The target was a VOC domain-containing protein from Sanguibacter, possibly a single domain of it.

Target sequence: MIFVNLPIADVAASRSFWSTLGYSFNEQFSDENALCLVFSDSIFAMLLQRDFFQSFTDKPVVDARTSAQVLNGLAMTSRAEVDALVDAAVAAGATEPRPAQDQGFMYERGFSDLDGHDWEIMWMDPSAVEPT

Starting minibinder sequence: MEDVEAFIELVEEFYPENEEEAERLKRLLEKYEASGMKDEELKEEIKDLMEELASVIRMPSLIMSLKNVAREFGIEIKNQ

The two are predicted to dock like this:
């Protein structure tokens, strides 16, 4: 099980953004300062209002709009799901800084979310990775 | 009590050194619920234990889990 903690400016804005993308939240781990974004039964992102995030560390909190520390990958089950997710993200206010990459066996598009966190949305041909 | 079990599972995985405190919290919450949530002395003991746990937990999701349990039982704990 993993909880990836990311600083955000506005919990309500992030909730609207990720809800529009079709994601659900765990309300047991959410309040006015924190939003638990669910990717699977064991993979979560804790989107923490910046002051709340700062309360857990003495290190300066990075501004993801001007500095990159992590690139977050999400695997989809088809090219169409990659397009649907990224198109919805851009429509909801994300930016798409780079062109799509299609290498036949892999298809990728990326977006930078409302807080500048980078998301790489990918599909990989199951026949290229499955051992059988 | 499902929220309490979720908290205990996270403590067991990420804070095993605090497992005894988390199990004690569960037992106190069970007693408090059985009293109809009206035993003020028990409520204060629970609050003190929750604030002790909150002071040592450095994991945001686990703090949120604990705050959610506190709210379920009508207990206010101080911000960290």
């Amino acid at each position: 099980m993993i909880f990836v903690n990311l600083p955000i400016a506005d919990v309500a804005a992030s909730r609207s953004f990720w809800s529009t993308l079709g994601y659900s939240f765990n309300e047991q781990f959410s309040d006015e300062n924190a939003l638990c974004l669910v990717f699977s039964d064991s993979i979560f992102a804790m989107l923490l209002q910046r002051d709340f995030f700062q309360s857990f560390t003495d290190k300066p909190v990075v501004d993801a709009r001007t500095s990159a520390q992590v690139l977050n990958g999400l695997a989809m089950t088809s090219r169409a799901e990659v397009d649907a997710l990224v198109d919805a993200a851009v429509a909801a206010g994300a930016t798409e800084p780079r062109p799509a990459q299609d290498q036949g066996f892999m298809y990728e598009r990326g977006f930078s979310d409302l807080d500048g966190h980078d998301w790489e949305i990918m599909w990989m041909d199951p026949s290229a990775v499955e051992p059988t | 009590m499902e929220d309490v079990e979720a908290f205990i599972e996270l403590v067991e995985e990420f804070y095993p050194e605090n497992e005894e405190e988390a199990e004690r919290l569960k037992r106190l919450l069970e007693k408090y619920e059985a009293s109809g949530m009206k035993d003020e002395e028990l409520k204060e003991e629970i609050k003190d234990l929750m604030e002790e746990l909150a002071s040592v937990i450095r994991m945001p999701s686990l703090i949120m889990s604990l705050k959610n349990v506190a709210r379920e039982f009508g207990i206010e704990i101080k911000n960290q």

All structures and binding effects here were predicted, not measured, and could be mistaken.

The first candidate carried N68→V, in the binder's helix 4. Relative to the starting design, which served as the reference, it weakened the predicted association with the target. N68 had rested against target Q28, but with valine the complex could not be modelled reliably. A polar amide may suit this loop of the target better than a branched hydrocarbon that cannot hydrogen-bond. The substitution was dropped.

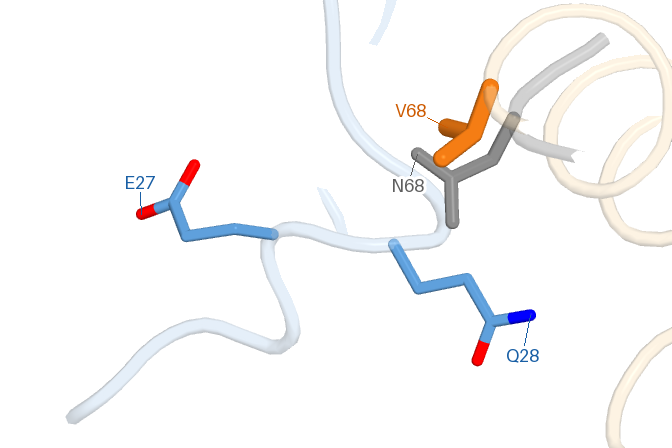
N68→V beside target E27 and Q28, with the old side chain in gray, the new one in orange and target residues in blue. Each close-up shows one of several predicted models, with close polar atoms joined by dashes; the discussion ignores those that don't recur across predictions.

The candidate combining R58→K and R71→K was predicted to bind about as tightly as the reference. In a binder loop, R58 had hydrogen-bonded to the backbone of target F56, whereas lysine only brushed that residue. In helix 4, R71 had made no consistent contact, and K71 grazed target E32. Binder N68 traded its packing against target Q28 for hydrogen bonds to the backbone of Q28 and S30. Both substitutions preserved positive charge, and the small shifts may have cancelled out. Neither was kept.

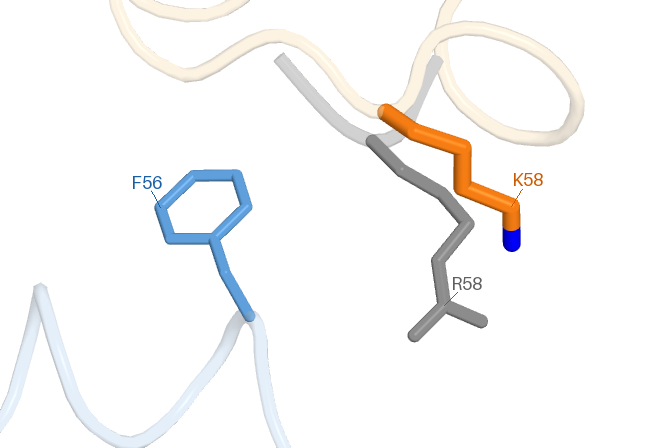
R58→K beside target F56.

For this binder, E13→L in helix 1 was computed to be binding-neutral. The glutamate had only skimmed target M1, and the leucine found no lasting partner. Binder Q80 came to lie against target F56, with no evident benefit. Added hydrophobicity presumably offered little where the side chain did not engage the target, and E13 stayed.

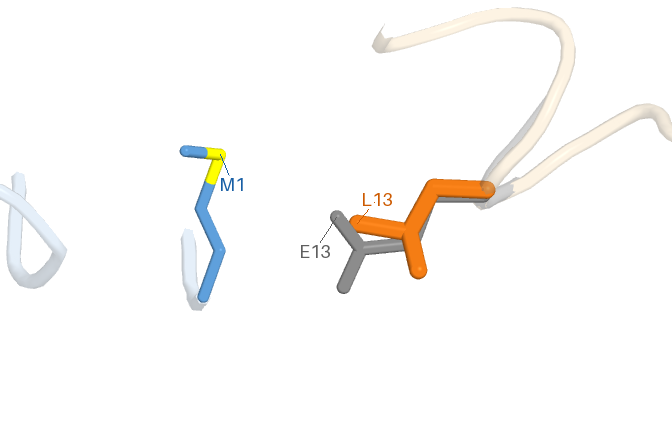
E13→L beside target M1.

Relative to the reference, M64→H in helix 4 seemed to disfavor complex formation in the model. The methionine had nestled among target F29, D31, A34, M46 and F52, a largely nonpolar pocket. With histidine, no dependable binding arrangement emerged. A rigid, polar ring probably fitted poorly where a flexible, oily chain had been, so it was discarded.

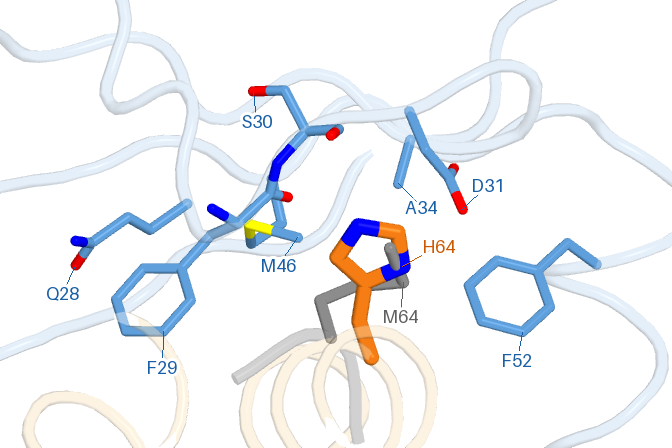
M64→H among target Q28, F29, S30, D31, A34, M46 and F52.

The predicted affinity with E2→Q, at the start of helix 1, roughly equalled that of the reference. Neither side chain engaged the target consistently. Elsewhere, binder D3 and N68 gained backbone-mediated hydrogen bonds with target Q28, and binder R71 formed a salt bridge with target D31. These extra polar contacts brought no clear gain, and the reference stood.

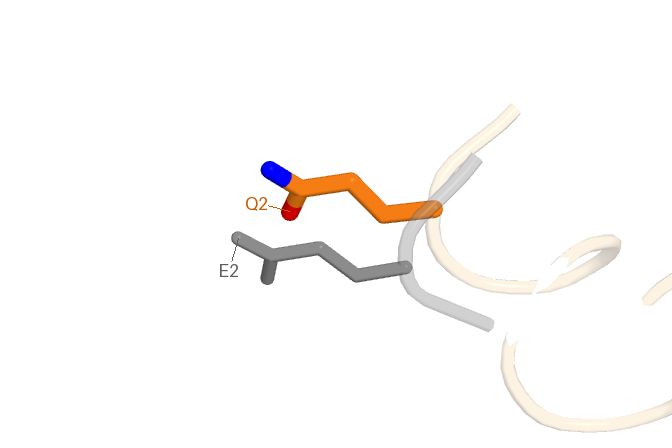
E2→Q, with no target residue near enough to be drawn.

With R58→S and M64→F swapped in, the next candidate ended up a weaker predicted binder. Its placement on the target was too uncertain to read contacts from. Serine may have been too short to reproduce the arginine's hydrogen bond to the backbone of target F56, and phenylalanine may have crowded the pocket between target F29, M46 and F52. Their effects could not be separated, and both were dropped.

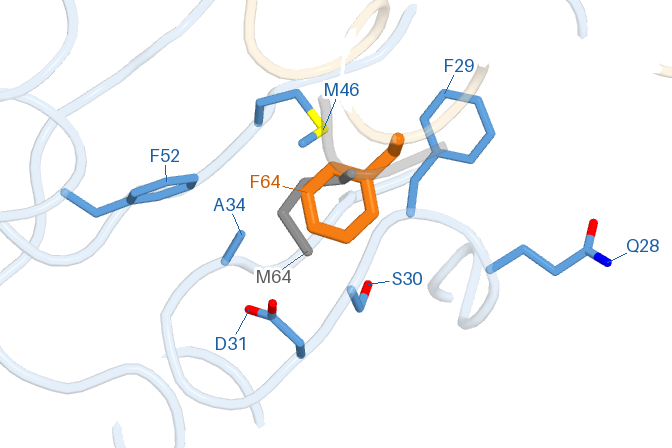
M64→F among target Q28, F29, S30, D31, A34, M46 and F52.

Relative to the reference, S65→G in helix 4 strengthened the predicted association. Serine had pressed against target F29, while glycine only lightly met Q28 and F29. Binder D3 and N68 gained hydrogen bonds with target Q28, and binder L10 reached target M1. The binder's loop lost the R58 hydrogen bond to target F56 and the M59 contact with target F3. Glycine usually destabilizes a helix, but removing the side chain here may have let the binder settle more comfortably against the target's Q28–F29 loop. This candidate became the reference.

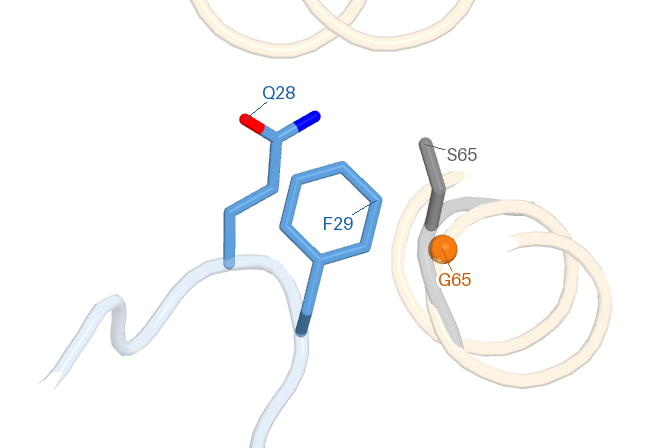
S65→G beside target Q28 and F29.

The S61→V candidate, also altered in helix 4, was predicted to bind far more tightly than the reference. Serine had sat against target F3 and M46, both on strands, and valine kept those contacts while also reaching F29. Replacing a hydroxyl with a compact hydrocarbon likely filled this nonpolar patch better and avoided burying a polar group. V61 was carried forward with G65 as the new reference.

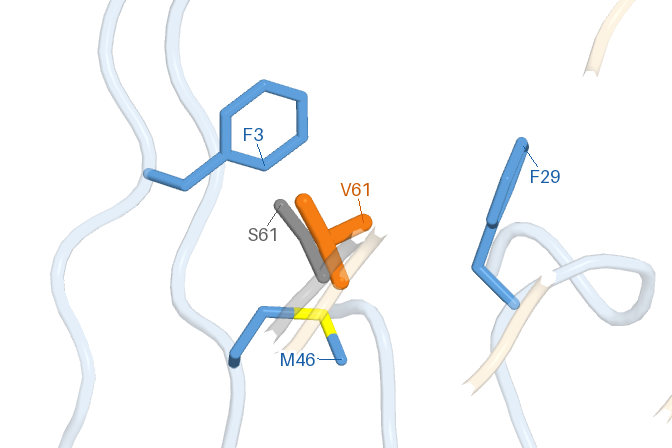
S61→V among target F3, F29 and M46.

F7→I, in helix 1, was binding-neutral in the prediction. The phenylalanine had made only glancing contact with target Q28 and F29, and isoleucine lost even that, while neighboring binder A6 moved against F29. The ring had apparently contributed little that could not be replaced. The substitution was not retained.

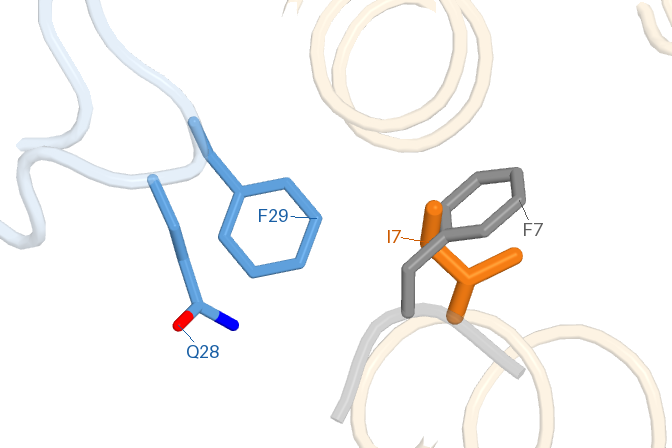
F7→I beside target Q28 and F29.

Relative to the reference, D3→N in helix 1 seemed to favor the modelled complex. D3 had leaned on target Q28 and shared a backbone hydrogen bond with it, whereas N3 only grazed it. Binder E2 took over the hydrogen bond, and binder A6 settled against target Q28 and F29. The benefit may have come from this reseating of the helix, or from removing a negative charge near a target loop containing E27, D31 and E32. N3 joined the reference.

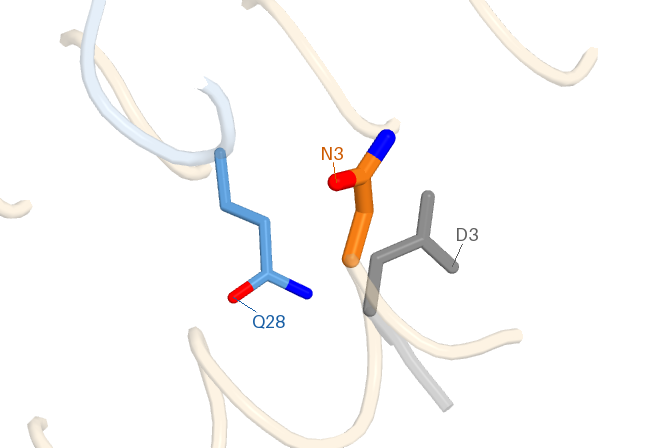
D3→N beside target Q28.

The computed affinity conferred by F7→Y and M64→V together exceeded that of the reference. In helix 1, tyrosine skimmed target F29 just as phenylalanine had. In helix 4, valine kept the methionine's contacts with target F29, S30, D31, M46 and F52, giving up A34. Binder I63 gained contact with target F52, while the salt bridge from binder R71 to target D31 disappeared. A shorter, less flexible side chain at 64 may have allowed a snugger fit, but neither substitution was tested alone, so the credit belonged to the pair. Both entered the reference.

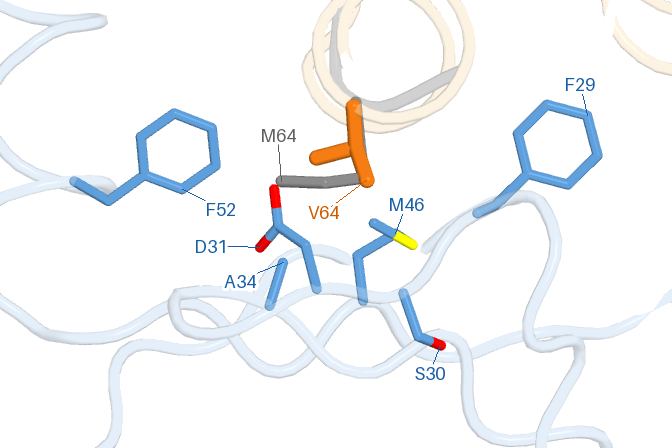
M64→V among target F29, S30, D31, A34, M46 and F52.

Swapping in R58→K and V64→A left a binder that was predicted to be weaker. R58 had been only loosely near target S55 and F56, and lysine just brushed F56. Valine's firm contacts in the pocket gave way to faint ones between alanine and target F29, D31, A34 and M46, with F52 out of reach. Binder N68 gained a hydrogen bond to the backbone of target E27. An underfilled pocket was the likelier cause, since R58→K had been tolerated in an earlier pair, though this remained an inference. The reference was unchanged.

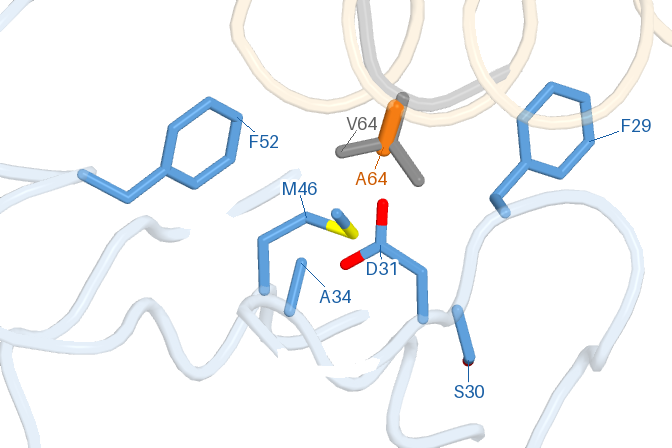
V64→A among target F29, S30, D31, A34, M46 and F52.

Relative to the reference, V61→E greatly weakened the predicted association. Glutamate still lay against target F3 and M46 but lost F29. Its neighbors in helix 4 loosened too, with P60 leaving target N5 and V64 leaving target M46. Forcing a charged carboxylate into a nonpolar patch probably carried a heavy cost in lost hydration, consistent with valine's earlier advantage over serine. V61 was retained.

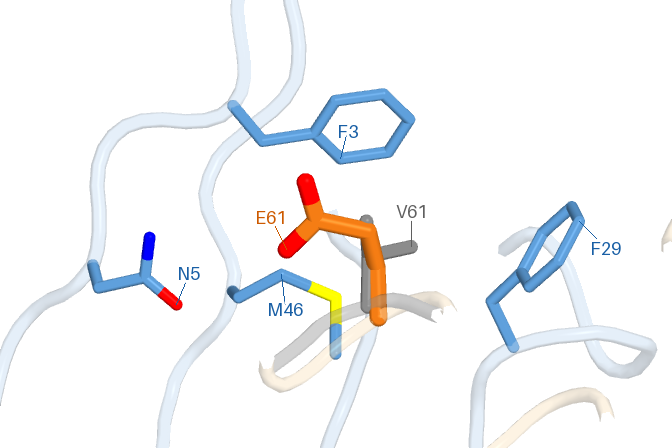
V61→E among target F3, N5, F29 and M46.

The L10→I candidate, changed in helix 1, was expected to bind about as tightly as the reference. Leucine had rested on target F3 and F29, and isoleucine touched both as well as M1. These equally sized hydrophobic side chains seemed to cover the aromatic surface similarly well. With no clear gain, L10 stayed.

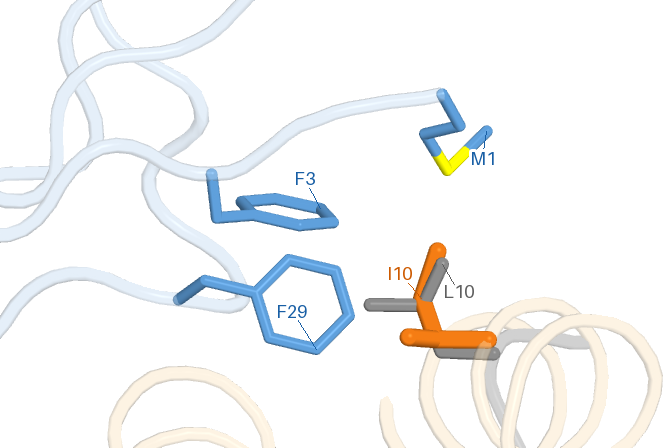
L10→I among target M1, F3 and F29.

For this binder, the pairing of Y7→R and R58→K hindered predicted binding. Arginine lay against target Q28 and F29, more closely than tyrosine had, and binder N3 also met Q28. However, binder E2 lost its backbone hydrogen bond to Q28, and binder A6 lost contact with Q28 and F29. In the binder's loop, lysine again only grazed target F56. The long arginine may have displaced helix 1 from the position it had taken after D3→N, although the lysine's share was not isolated. Both were dropped.

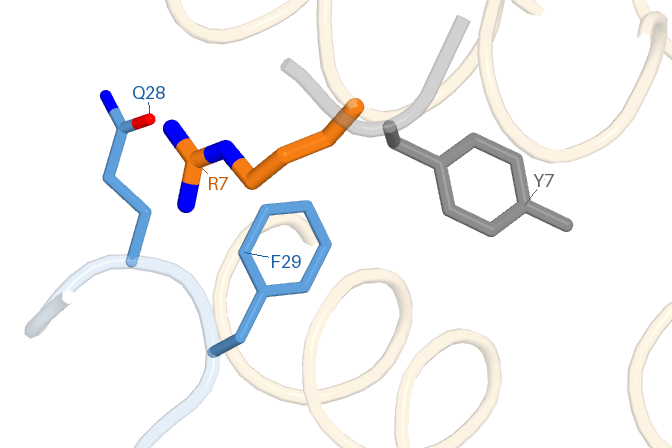
Y7→R beside target Q28 and F29.

Relative to the reference, L49→V with N68→S seemed to disfavor the modelled complex. Position 49, in helix 3, had no regular contact with the target as either residue, so any effect there would presumably have acted through the binder's fold. N68 had hydrogen-bonded to the backbone of target Q28 and S30, whereas serine lay against Q28 and kept only the bond to that residue. Helix 1 shifted as well: binder N3 replaced E2 as the partner of target Q28, A6 lost its contacts, and L10 reached target M1. Serine may have been too short to span the target loop, but the two substitutions were not separated. Neither was kept.

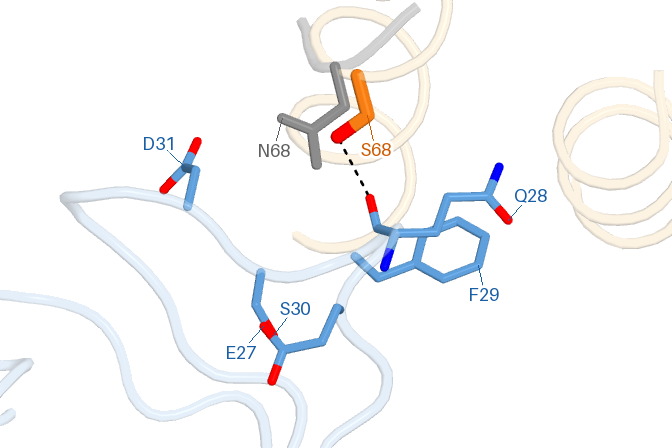
N68→S beside target E27, Q28, F29, S30 and D31.

The best design overall carried D3→N, F7→Y, S61→V, M64→V and S65→G. It was predicted to bind far better than the starting design, with a confidently modelled interface.

Final sequence: MENVEAYIELVEEFYPENEEEAERLKRLLEKYEASGMKDEELKEEIKDLMEELASVIRMPVLIVGLKNVAREFGIEIKNQ

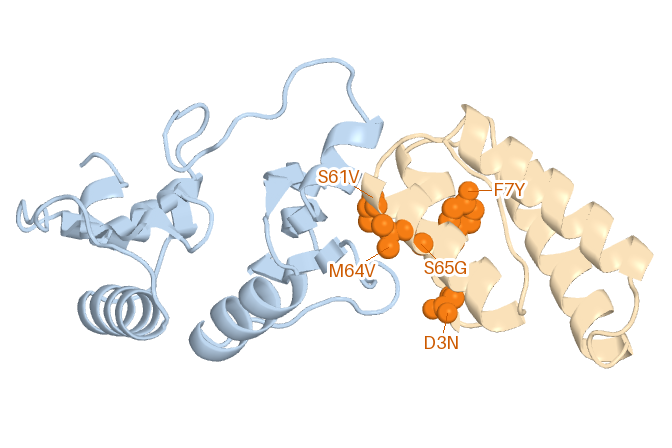
The whole final complex, with the target in pale blue, the binder in pale orange and side chains that differ from the start as orange spheres.

Taken together, the predictions favored a binder whose helix 4 laid compact, nonpolar side chains across target F3, F29, M46, F52 and F56. Binder position 61 mattered most clearly, with valine far ahead of both serine and glutamate. Position 64 appeared to need a nonpolar side chain of moderate size, valine or methionine, and glycine was preferred to serine at 65. Binder M59, P60 and I63 completed this surface, though they were never varied. From helix 1, binder A6, L10 and F14 covered target Q28, F29, F3 and M1, with isoleucine also acceptable at 10.

At the polar rim, the predictions favored asparagine at binder position 68, hydrogen-bonded to the backbone of target Q28 and S30, and asparagine over aspartate at position 3. The final model also showed a backbone hydrogen bond between binder E2 and target Q28 and a salt bridge from binder R71 to target E32, though such peripheral contacts came and went without reliably tracking the outcome. The predictions argued against a polar or acidic side chain at 61, histidine at 64 and valine at 68. On the weaker evidence of paired substitutions, they also discouraged phenylalanine or alanine at 64, arginine at 7 and serine at 68.